The target is a DUF2158 domain-containing protein from Burkholderiaceae.

Target sequence: MTATTSQQEQQGDIVPHTTPYQTGDVFRLKSGGRPMTATWVGPVAFAPGIWLICEWFDASGKPQQGMFDAATLEPIVHA

Starting antibody Fv, with heavy (H:) and light (L:) chains each numbered sequentially: VH: QVQLQESGPGLVAPSQSLSITCTVSGFSSTGYIVNWVRQPPGKGLEWLGMIFGEGLTNYNSALKSRLSISKDNSKSQVFLKMNSLHTDDTARYYCARFLLRKKRYWGQGTTLTVSS VL: DIVLTQSPASLSASVGETVTITCRASGNINGYLAWYQQKQGKSPQLLVYSASNLADGVPSRFSGSGSGTQYSLKINSLQPEDFGSYYCQHDNPIPMTFGGGTKLEIK

Modelled complex:
Amino acid sequence: MTATTSQQEQQGDIVPHTTPYQTGDVFRLKSGGRPMTATWVGPVAFAPGIWLICEWFDASGKPQQGMFDAATLEPIVHA
Amino acid sequence: QVQLQESGPGLVAPSQSLSITCTVSGFSSTGYIVNWVRQPPGKGLEWLGMIFGEGLTNYNSALKSRLSISKDNSKSQVFLKMNSLHTDDTARYYCARFLLRKKRYWGQGTTLTVSS
Amino acid sequence: DIVLTQSPASLSASVGETVTITCRASGNINGYLAWYQQKQGKSPQLLVYSASNLADGVPSRFSGSGSGTQYSLKINSLQPEDFGSYYCQHDNPIPMTFGGGTKLEIK
């Protein structure tokens, strides 16, 4: 738990308790796939919602990058 | 290794259209974000736009009415098209892949001269 | 769109000196700032990413700092190979933009 502003605490918690999309977090497509590390989180000019740029290495060890609607991703926990 | 190579016409007359091809090797083409950047002689770098793996594009606001970026994943190629050329479009044109944390891969660039 | 203002536009310095180049953003870019070095006739080469992280192979005499809207590249103990042009670039929000550049000449 991190401290919030005192005004938000007095008025109750109107901000979501979790922020599921941070750089450094690991995700995969909800449809399945390999783990990907988020390196960018933000809006894009002509599409709604939160978007992530993720990076990973393919089976041959080469760097890969893609941009994803956050709604298509699920977080994964590193073992 | 990742390589990007630009190829284009070199010289084009004013009012004509530009088509430059970026060939990407060393990677699968479907998961890549490709950027286009140009640099007029003796001047700074100007970002032109990008294309995402799914074909979504974003463009430099001042140029977007004249730009089109597309890709052919089966050939690992990305295309920059620009209409209504004038002499101010003379520049070296780069394609680049930005892994935003550690690595940025740039082609060597190809020079376009717009002249009669 | 975010405008990046680099200062100075040009700079002359001697080998062994320390120089600082600044990049000011017209809005908060939250540390999403890169620095490039470009030699005449060559493609840009990444020096710093995420404001302060050195790219692989970059000498430790280069350092980046800053947050919010104010960023700097510092070069300690200039070497002859450090002359060229330097650019900042932000990549959040999209669309990305470059600073106007700084030309560094070595005496």
């Amino acid at each position: 738990m991190t401290a919030t502003t005192s005004q938000q605490e007095q008025q109750g918690d109107i901000v979501p308790h979790t922020t599921p999309y941070q750089t450094g977090d690991v995700f995969r497509l909800k449809s399945g796939g390999r783990p990907m590390t988020a390196t960018w989180v933000g809006p894009v000019a002509f599409a709604p919602g939160i978007w992530l740029i993720c990076e990973w290495f393919d089976a041959s060890g080469k760097p890969q990058q893609g941009m994803f609607d956050a709604a298509t991703l699920e977080p994964i926990v590193h073992a | 290794q990742v390589q990007l190579q630009e190829s284009g016409p070199g010289l084009v007359a004013p009012s004509q259209s530009l088509s430059i091809t970026c060939t990407v090797s060393g990677f699968s083409s479907t998961g890549y974000i490709v950027n286009w950047v140009r640099q007029p002689p003796g001047k700074g770098l100007e970002w032109l736009g990008m294309i995402f793996g799914e074909g979504l594009t974003n463009y430099n606001s001042a140029l977007k009415s004249r730009l089109s970026i597309s890709k052919d994943n089966s050939k690992s190629q990305v295309f920059l098209k620009m209409n209504s050329l004038h002499t101010d479009d003379t520049a070296r044109y780069y394609c680049a892949r930005f892994l935003l944390r550690k690595k940025r891969y740039w082609g060597q660039g190809t020079t376009l001269t717009v002249s009669s | 769109d975010i405008v990046l203002t680099q200062s100075p536009a040009s700079l002359s310095a001697s080998v062994g000196e320390t120089v600082t180049i600044t990049c000011r953003a017209s809005g908060n870019i939250n540390g999403y700032l890169a620095w490039y070095q470009q030699k005449q006739g060559k493609s840009p080469q990444l020096l710093v990413y995420s404001a302060s992280n050195l790219a692989d192979g970059v000498p430790s005499r280069f350092s980046g700092s800053g947050s919010g809207t104010q960023y700097s590249l510092k070069i300690n103990s200039l070497q002859p190979e450090d002359f060229g042009s330097y650019y900042c670039q932000h990549d959040n929000p999209i669309p990305m933009t470059f600073g106007g550049g700084t030309k560094l000449e070595i005496k």

All structures and effects described here come from computational prediction, and no binding has been measured.

Q: What does H:Ile33→Tyr, in CDR-H1, do to the starting design?

A: It is predicted to be damaging. Neither version can be placed reliably on the target, so contacts offer no explanation. The starting design remains the parent.

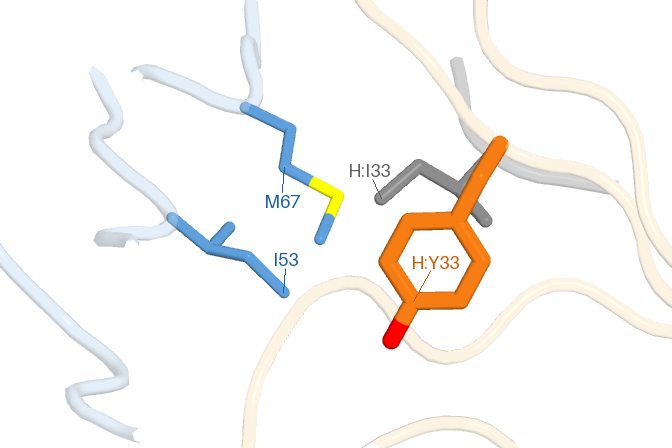
H:Ile33→Tyr near target Ile53 and Met67, with the old side chain overlaid in gray, the new one in orange and target residues in blue. These views use one predicted model apiece and draw its polar contacts as dashes; the description keeps to bonds found in a majority of the models.

Q: How does H:Phe98→Arg, in CDR-H3, fare?

A: Predicted binding is improved, and a well-defined complex emerges. Arginine hydrogen-bonds to the backbone of target Thr39 and lies against Trp40, while its own backbone bonds to target Gln65. Its long, polar-tipped side chain may supply an anchor that phenylalanine cannot. This mutant becomes the parent.

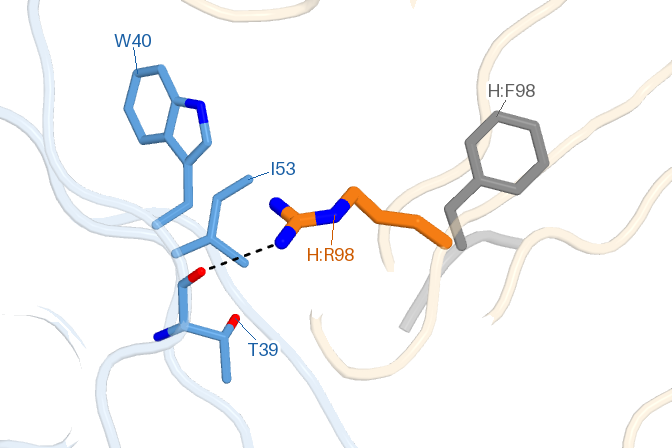
H:Phe98→Arg with target Thr39, Trp40 and Ile53.

Q: What follows from L:Asn92→Ser, in CDR-L3?

A: A predicted loss. Serine keeps asparagine's contact with target Trp40 but drops its hydrogen bond to the Val41 backbone, perhaps being too short. H:Gly31 gains a bond to target Gln64, but heavy-chain contacts with target Pro63 and Gly66 disappear. The parent stays.

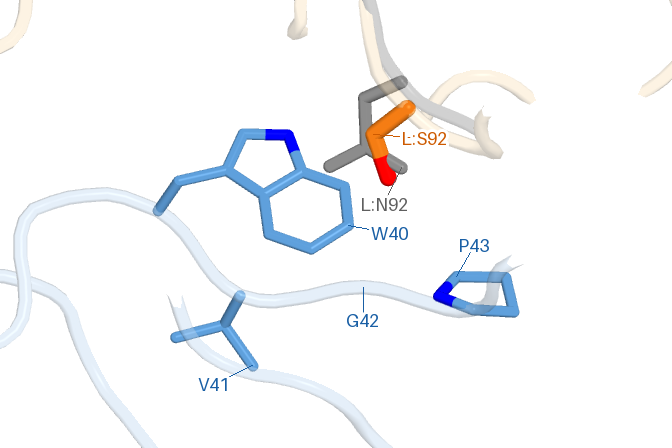
L:Asn92→Ser with target Trp40, Val41, Gly42 and Pro43.

Q: What happens when H:Phe52→Leu, in CDR-H2, is paired with L:Ile94→Thr, in CDR-L3?

A: Predicted binding is sharply reduced, and the placement becomes uncertain. In the parent, H:Phe52 touches target Phe46 and Met67. L:Ile94 meets target Trp40, Val44 and Met67 and forms backbone bonds with Pro43 and Ala45. Smaller side chains probably cover this nonpolar surface poorly, though neither substitution can be blamed individually.

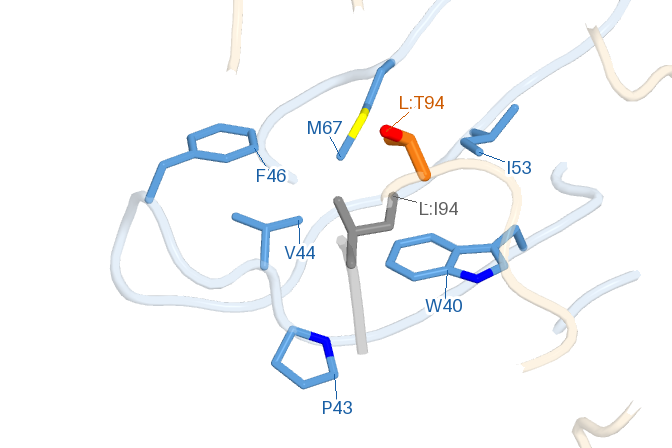
L:Ile94→Thr overlaid on the parent complex, with target Trp40, Pro43, Val44, Phe46, Ile53 and Met67.

Q: What about H:Asn58→Ile, in CDR-H2, together with L:Asp91→Tyr, in CDR-L3?

A: The pair is expected to hurt badly. The parent's H:Asn58 rests against target Phe46, and the backbone of L:Asp91 bonds to target Trp40, whereas the mutant has no dependable binding mode. A bulky tyrosine might crowd the interface, but the two effects cannot be separated.

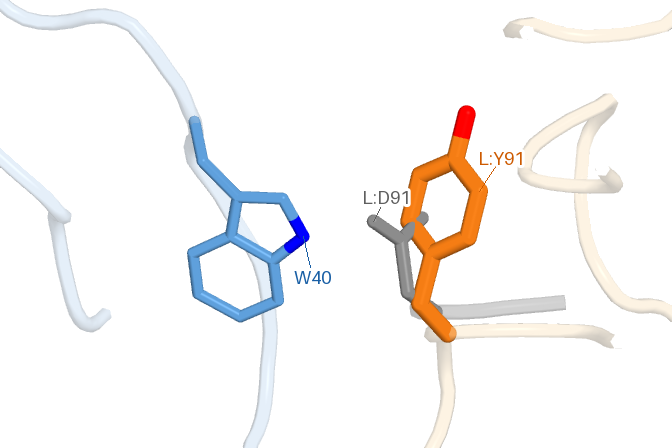
L:Asp91→Tyr overlaid on the parent complex, with target Trp40.

Q: What is the effect of H:Asn58→Lys?

A: It is predicted to be damaging. Lysine still touches target Phe46, but over in CDR-H1, H:Ser28 loses its hydrogen bonds to target Asp58 and Pro63. The longer, charged side chain may shift how the antibody sits. Asparagine is retained.

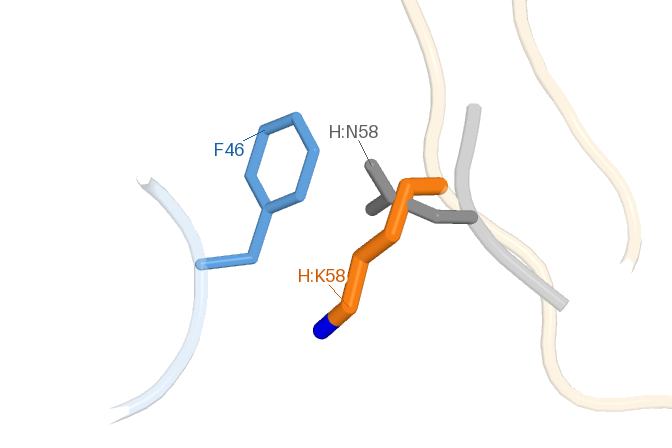
H:Asn58→Lys with target Phe46.

Q: How does H:Gly31→Met, in CDR-H1, compare with the parent?

A: Predicted binding is reduced. Methionine reaches target Phe68, but glycine's backbone bond with target Gln65 goes. H:Ser28 also lets go of target Pro63 and Gln64, and H:Ile33 of target Gly66. Having no side chain probably lets glycine hold the loop close to this strand.

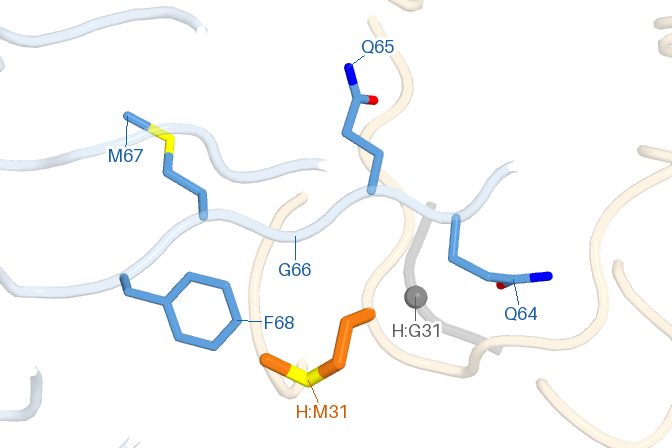
H:Gly31→Met with target Gln64, Gln65, Gly66, Met67 and Phe68.

Q: What does H:Ile33→Gln do?

A: It brings a predicted loss and leaves the docking uncertain. Isoleucine nestles among target Ile53, Gln65, Gly66 and Met67, with its backbone bonded to Gln65. Since tyrosine also fared worse in the starting design, this pocket seems to prefer a compact, nonpolar side chain.

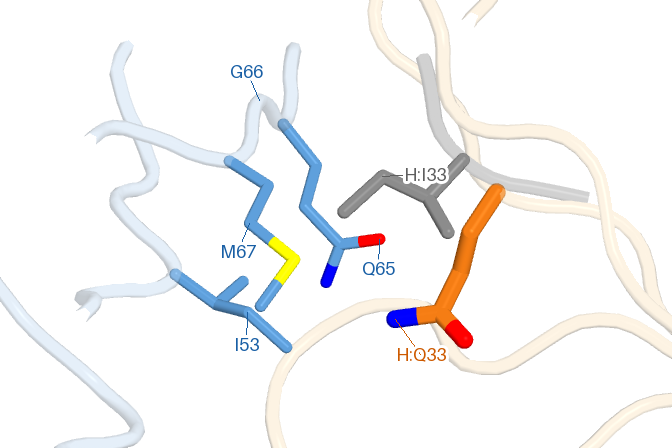
H:Ile33→Gln with target Ile53, Gln65, Gly66 and Met67.

Q: What comes of H:Leu99→Phe, in CDR-H3?

A: A predicted gain. Phenylalanine preserves leucine's contacts with target Glu55 and Pro63 and extends to Phe57. The broader ring probably fills this patch better, as aromatic groups sit well against proline and against each other. The substitution is carried forward.

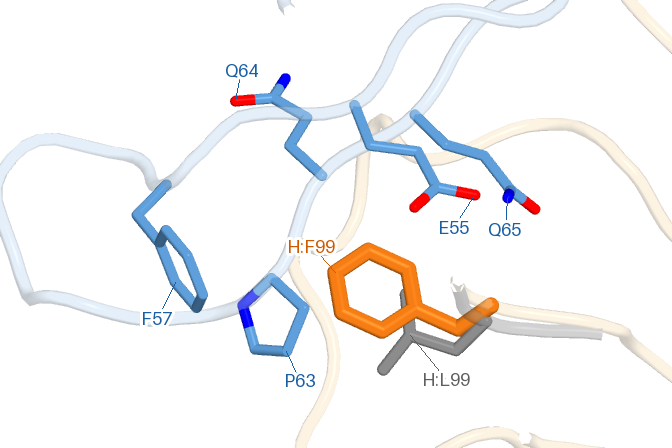
H:Leu99→Phe with target Glu55, Phe57, Pro63, Gln64 and Gln65.

Q: How does H:Ser28→Val, in CDR-H1, turn out?

A: It is expected to hurt. Serine hydrogen-bonds to target Asp58, pairs backbones with Pro63 and touches Gln64. Valine, lacking a hydroxyl, trades all this for contact with target Lys62. A new bond from L:Tyr32 to the target Val41 backbone apparently fails to compensate.

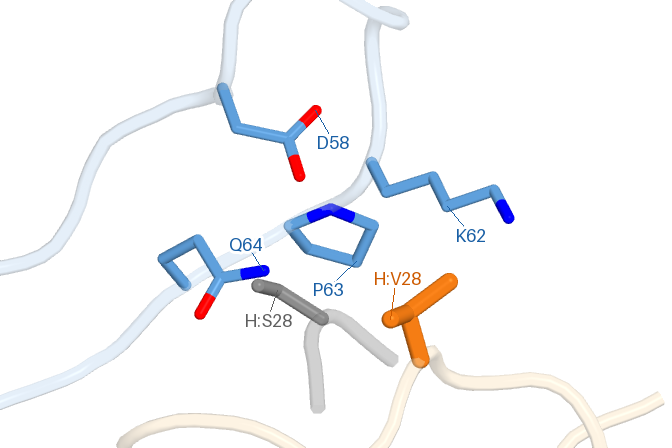
H:Ser28→Val with target Asp58, Lys62, Pro63 and Gln64.

Q: And the neighboring substitution, H:Phe27→Tyr?

A: The predicted loss is large. Both rings lie against target Pro63, so the contacts do not explain why an added hydroxyl costs so much. Phenylalanine stays.

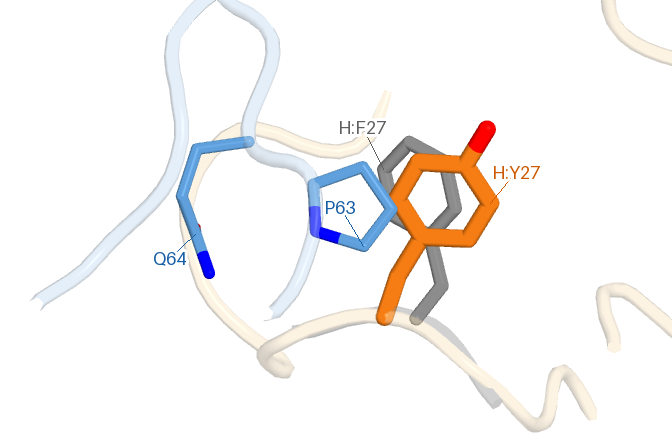
H:Phe27→Tyr, old and new overlaid, with target Pro63 and Gln64.

Q: What is the result of L:Asp91→Asn?

A: It is predicted to be severely damaging, with no reliable placement remaining. Aspartate bonds to target Trp40 through its backbone, which asparagine shares, so that contact does not explain the result. The negative charge may matter, perhaps by organizing nearby loops.

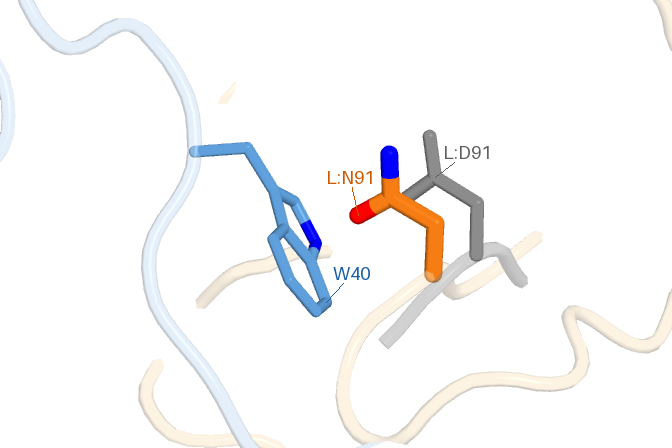
L:Asp91→Asn with target Trp40.

Q: What happens with L:Tyr32→Arg, in CDR-L1, plus L:Asn92→Ser?

A: Predicted binding is greatly reduced, and the complex is no longer well defined. Both original residues touch target Trp40, and asparagine also bonds to the Val41 backbone. The serine was unfavorable alone in an earlier parent, so arginine's share of the loss is unclear.

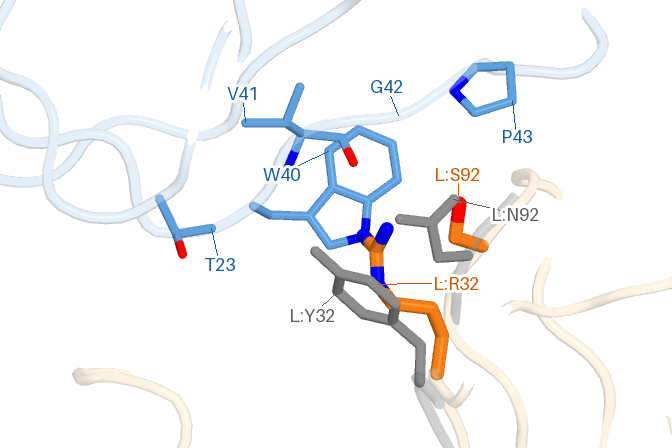
L:Tyr32→Arg and L:Asn92→Ser overlaid on the parent complex, with target Thr23, Trp40, Val41, Gly42 and Pro43.

Q: How does L:Tyr32→Lys fare?

A: It is predicted to be advantageous. Lysine keeps tyrosine's contact with target Trp40 and hydrogen-bonds to the Val41 backbone, a job that suits its flexible chain and amino tip. L:Asn92 leaves those residues for target Pro43, L:Asp91 gains another bond to target Trp40, and L:Pro93 meets target Val44. This rearrangement may contribute to the gain. The mutant becomes the parent.

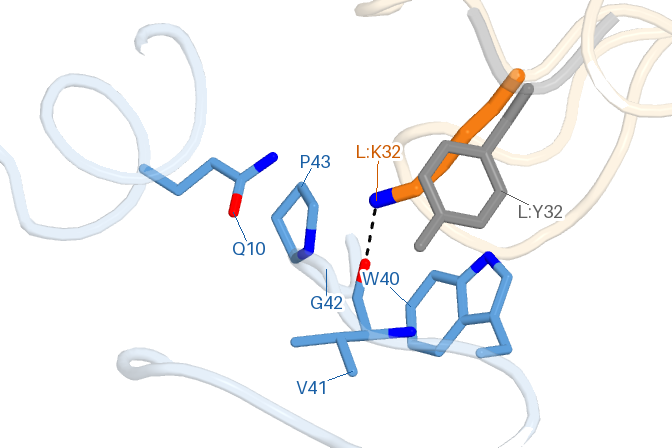
L:Tyr32→Lys, old and new overlaid, with target Gln10, Trp40, Val41, Gly42 and Pro43.

Q: What follows from H:Phe52→Trp combined with H:Arg97→Ile, in CDR-H3?

A: Predicted binding is improved. Tryptophan retains target Phe46 and Met67 and adds Trp51, while isoleucine only grazes target Gln65, to which arginine was hydrogen-bonded. Elsewhere, H:Phe27 meets target Gln65, H:Met50 meets target Met67, and H:Arg98 gains a further bond to target Thr39. Wider aromatic coverage is a plausible cause, but neither substitution is tested alone. Both are kept.

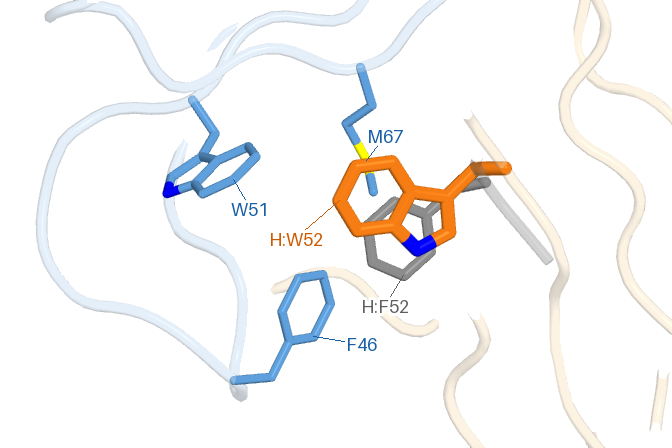
H:Phe52→Trp with target Phe46, Trp51 and Met67.

Q: What does H:Arg101→Gly, in CDR-H3, do?

A: It is predicted to be tolerated, with binding about unchanged. Arginine touches target Thr23, whereas glycine just brushes target Thr39, suggesting that this side chain contributes little. The parent is retained.

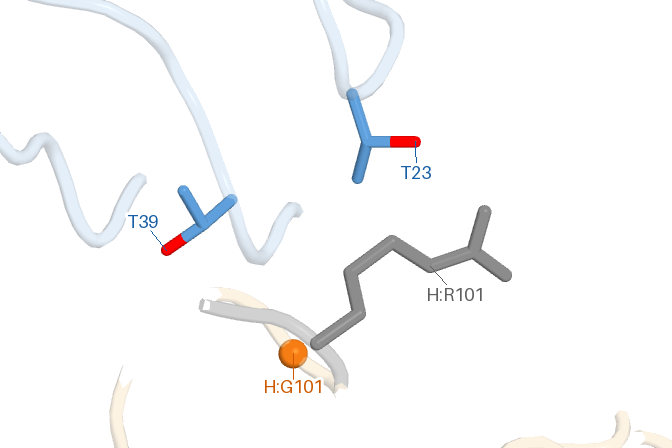
H:Arg101→Gly with target Thr23 and Thr39.

The best design overall carries H:Phe52→Trp, H:Arg97→Ile, H:Phe98→Arg, H:Leu99→Phe and L:Tyr32→Lys. Its modelled interface is well defined, and its predicted binding is far better than that of the starting design.

Final sequence: VH: QVQLQESGPGLVAPSQSLSITCTVSGFSSTGYIVNWVRQPPGKGLEWLGMIWGEGLTNYNSALKSRLSISKDNSKSQVFLKMNSLHTDDTARYYCAIRFLRKKRYWGQGTTLTVSS VL: DIVLTQSPASLSASVGETVTITCRASGNINGKLAWYQQKQGKSPQLLVYSASNLADGVPSRFSGSGSGTQYSLKINSLQPEDFGSYYCQHDNPIPMTFGGGTKLEIK

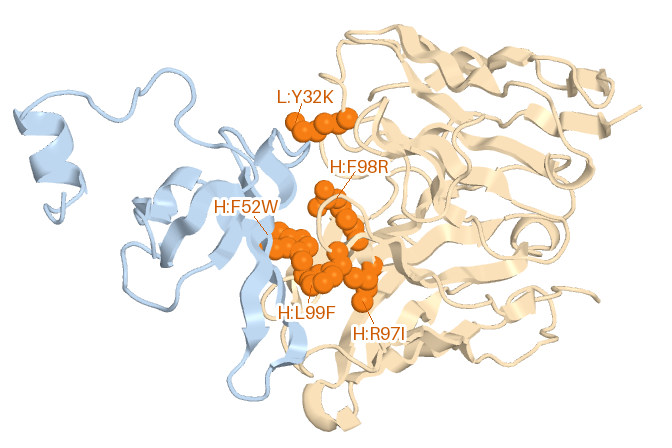
The final complex, with the target in pale blue, the binder in pale orange and side chains that differ from the start as orange spheres.

Q: What does this target want from a binder?

A: Around target Thr39, Trp40 and Val41, the predictions favor long hydrogen-bond donors that can lie against the tryptophan and reach the backbone, namely H:Arg98 and L:Lys32. Beside them, they favor keeping L:Asp91 and L:Asn92.

Along the target strand from Pro63 to Met67, they favor a close-fitting CDR-H1: phenylalanine at H:27, serine at H:28 to bond with target Asp58, glycine at H:31 and compact, nonpolar isoleucine at H:33. An aromatic ring at H:99 suits the patch by target Glu55 and Pro63.

The nonpolar surface around target Phe46, Trp51, Ile53 and Met67 appears to want large hydrophobic partners such as H:Trp52 and L:Ile94, though these positions are tested only in paired substitutions. H:101 seems dispensable as a contact.

The predictions argue against lysine at H:58, added bulk at H:31, and glutamine or tyrosine at H:33. They also warn against assuming that conservative substitutions are safe, since H:Phe27→Tyr and L:Asp91→Asn each bring a large predicted loss.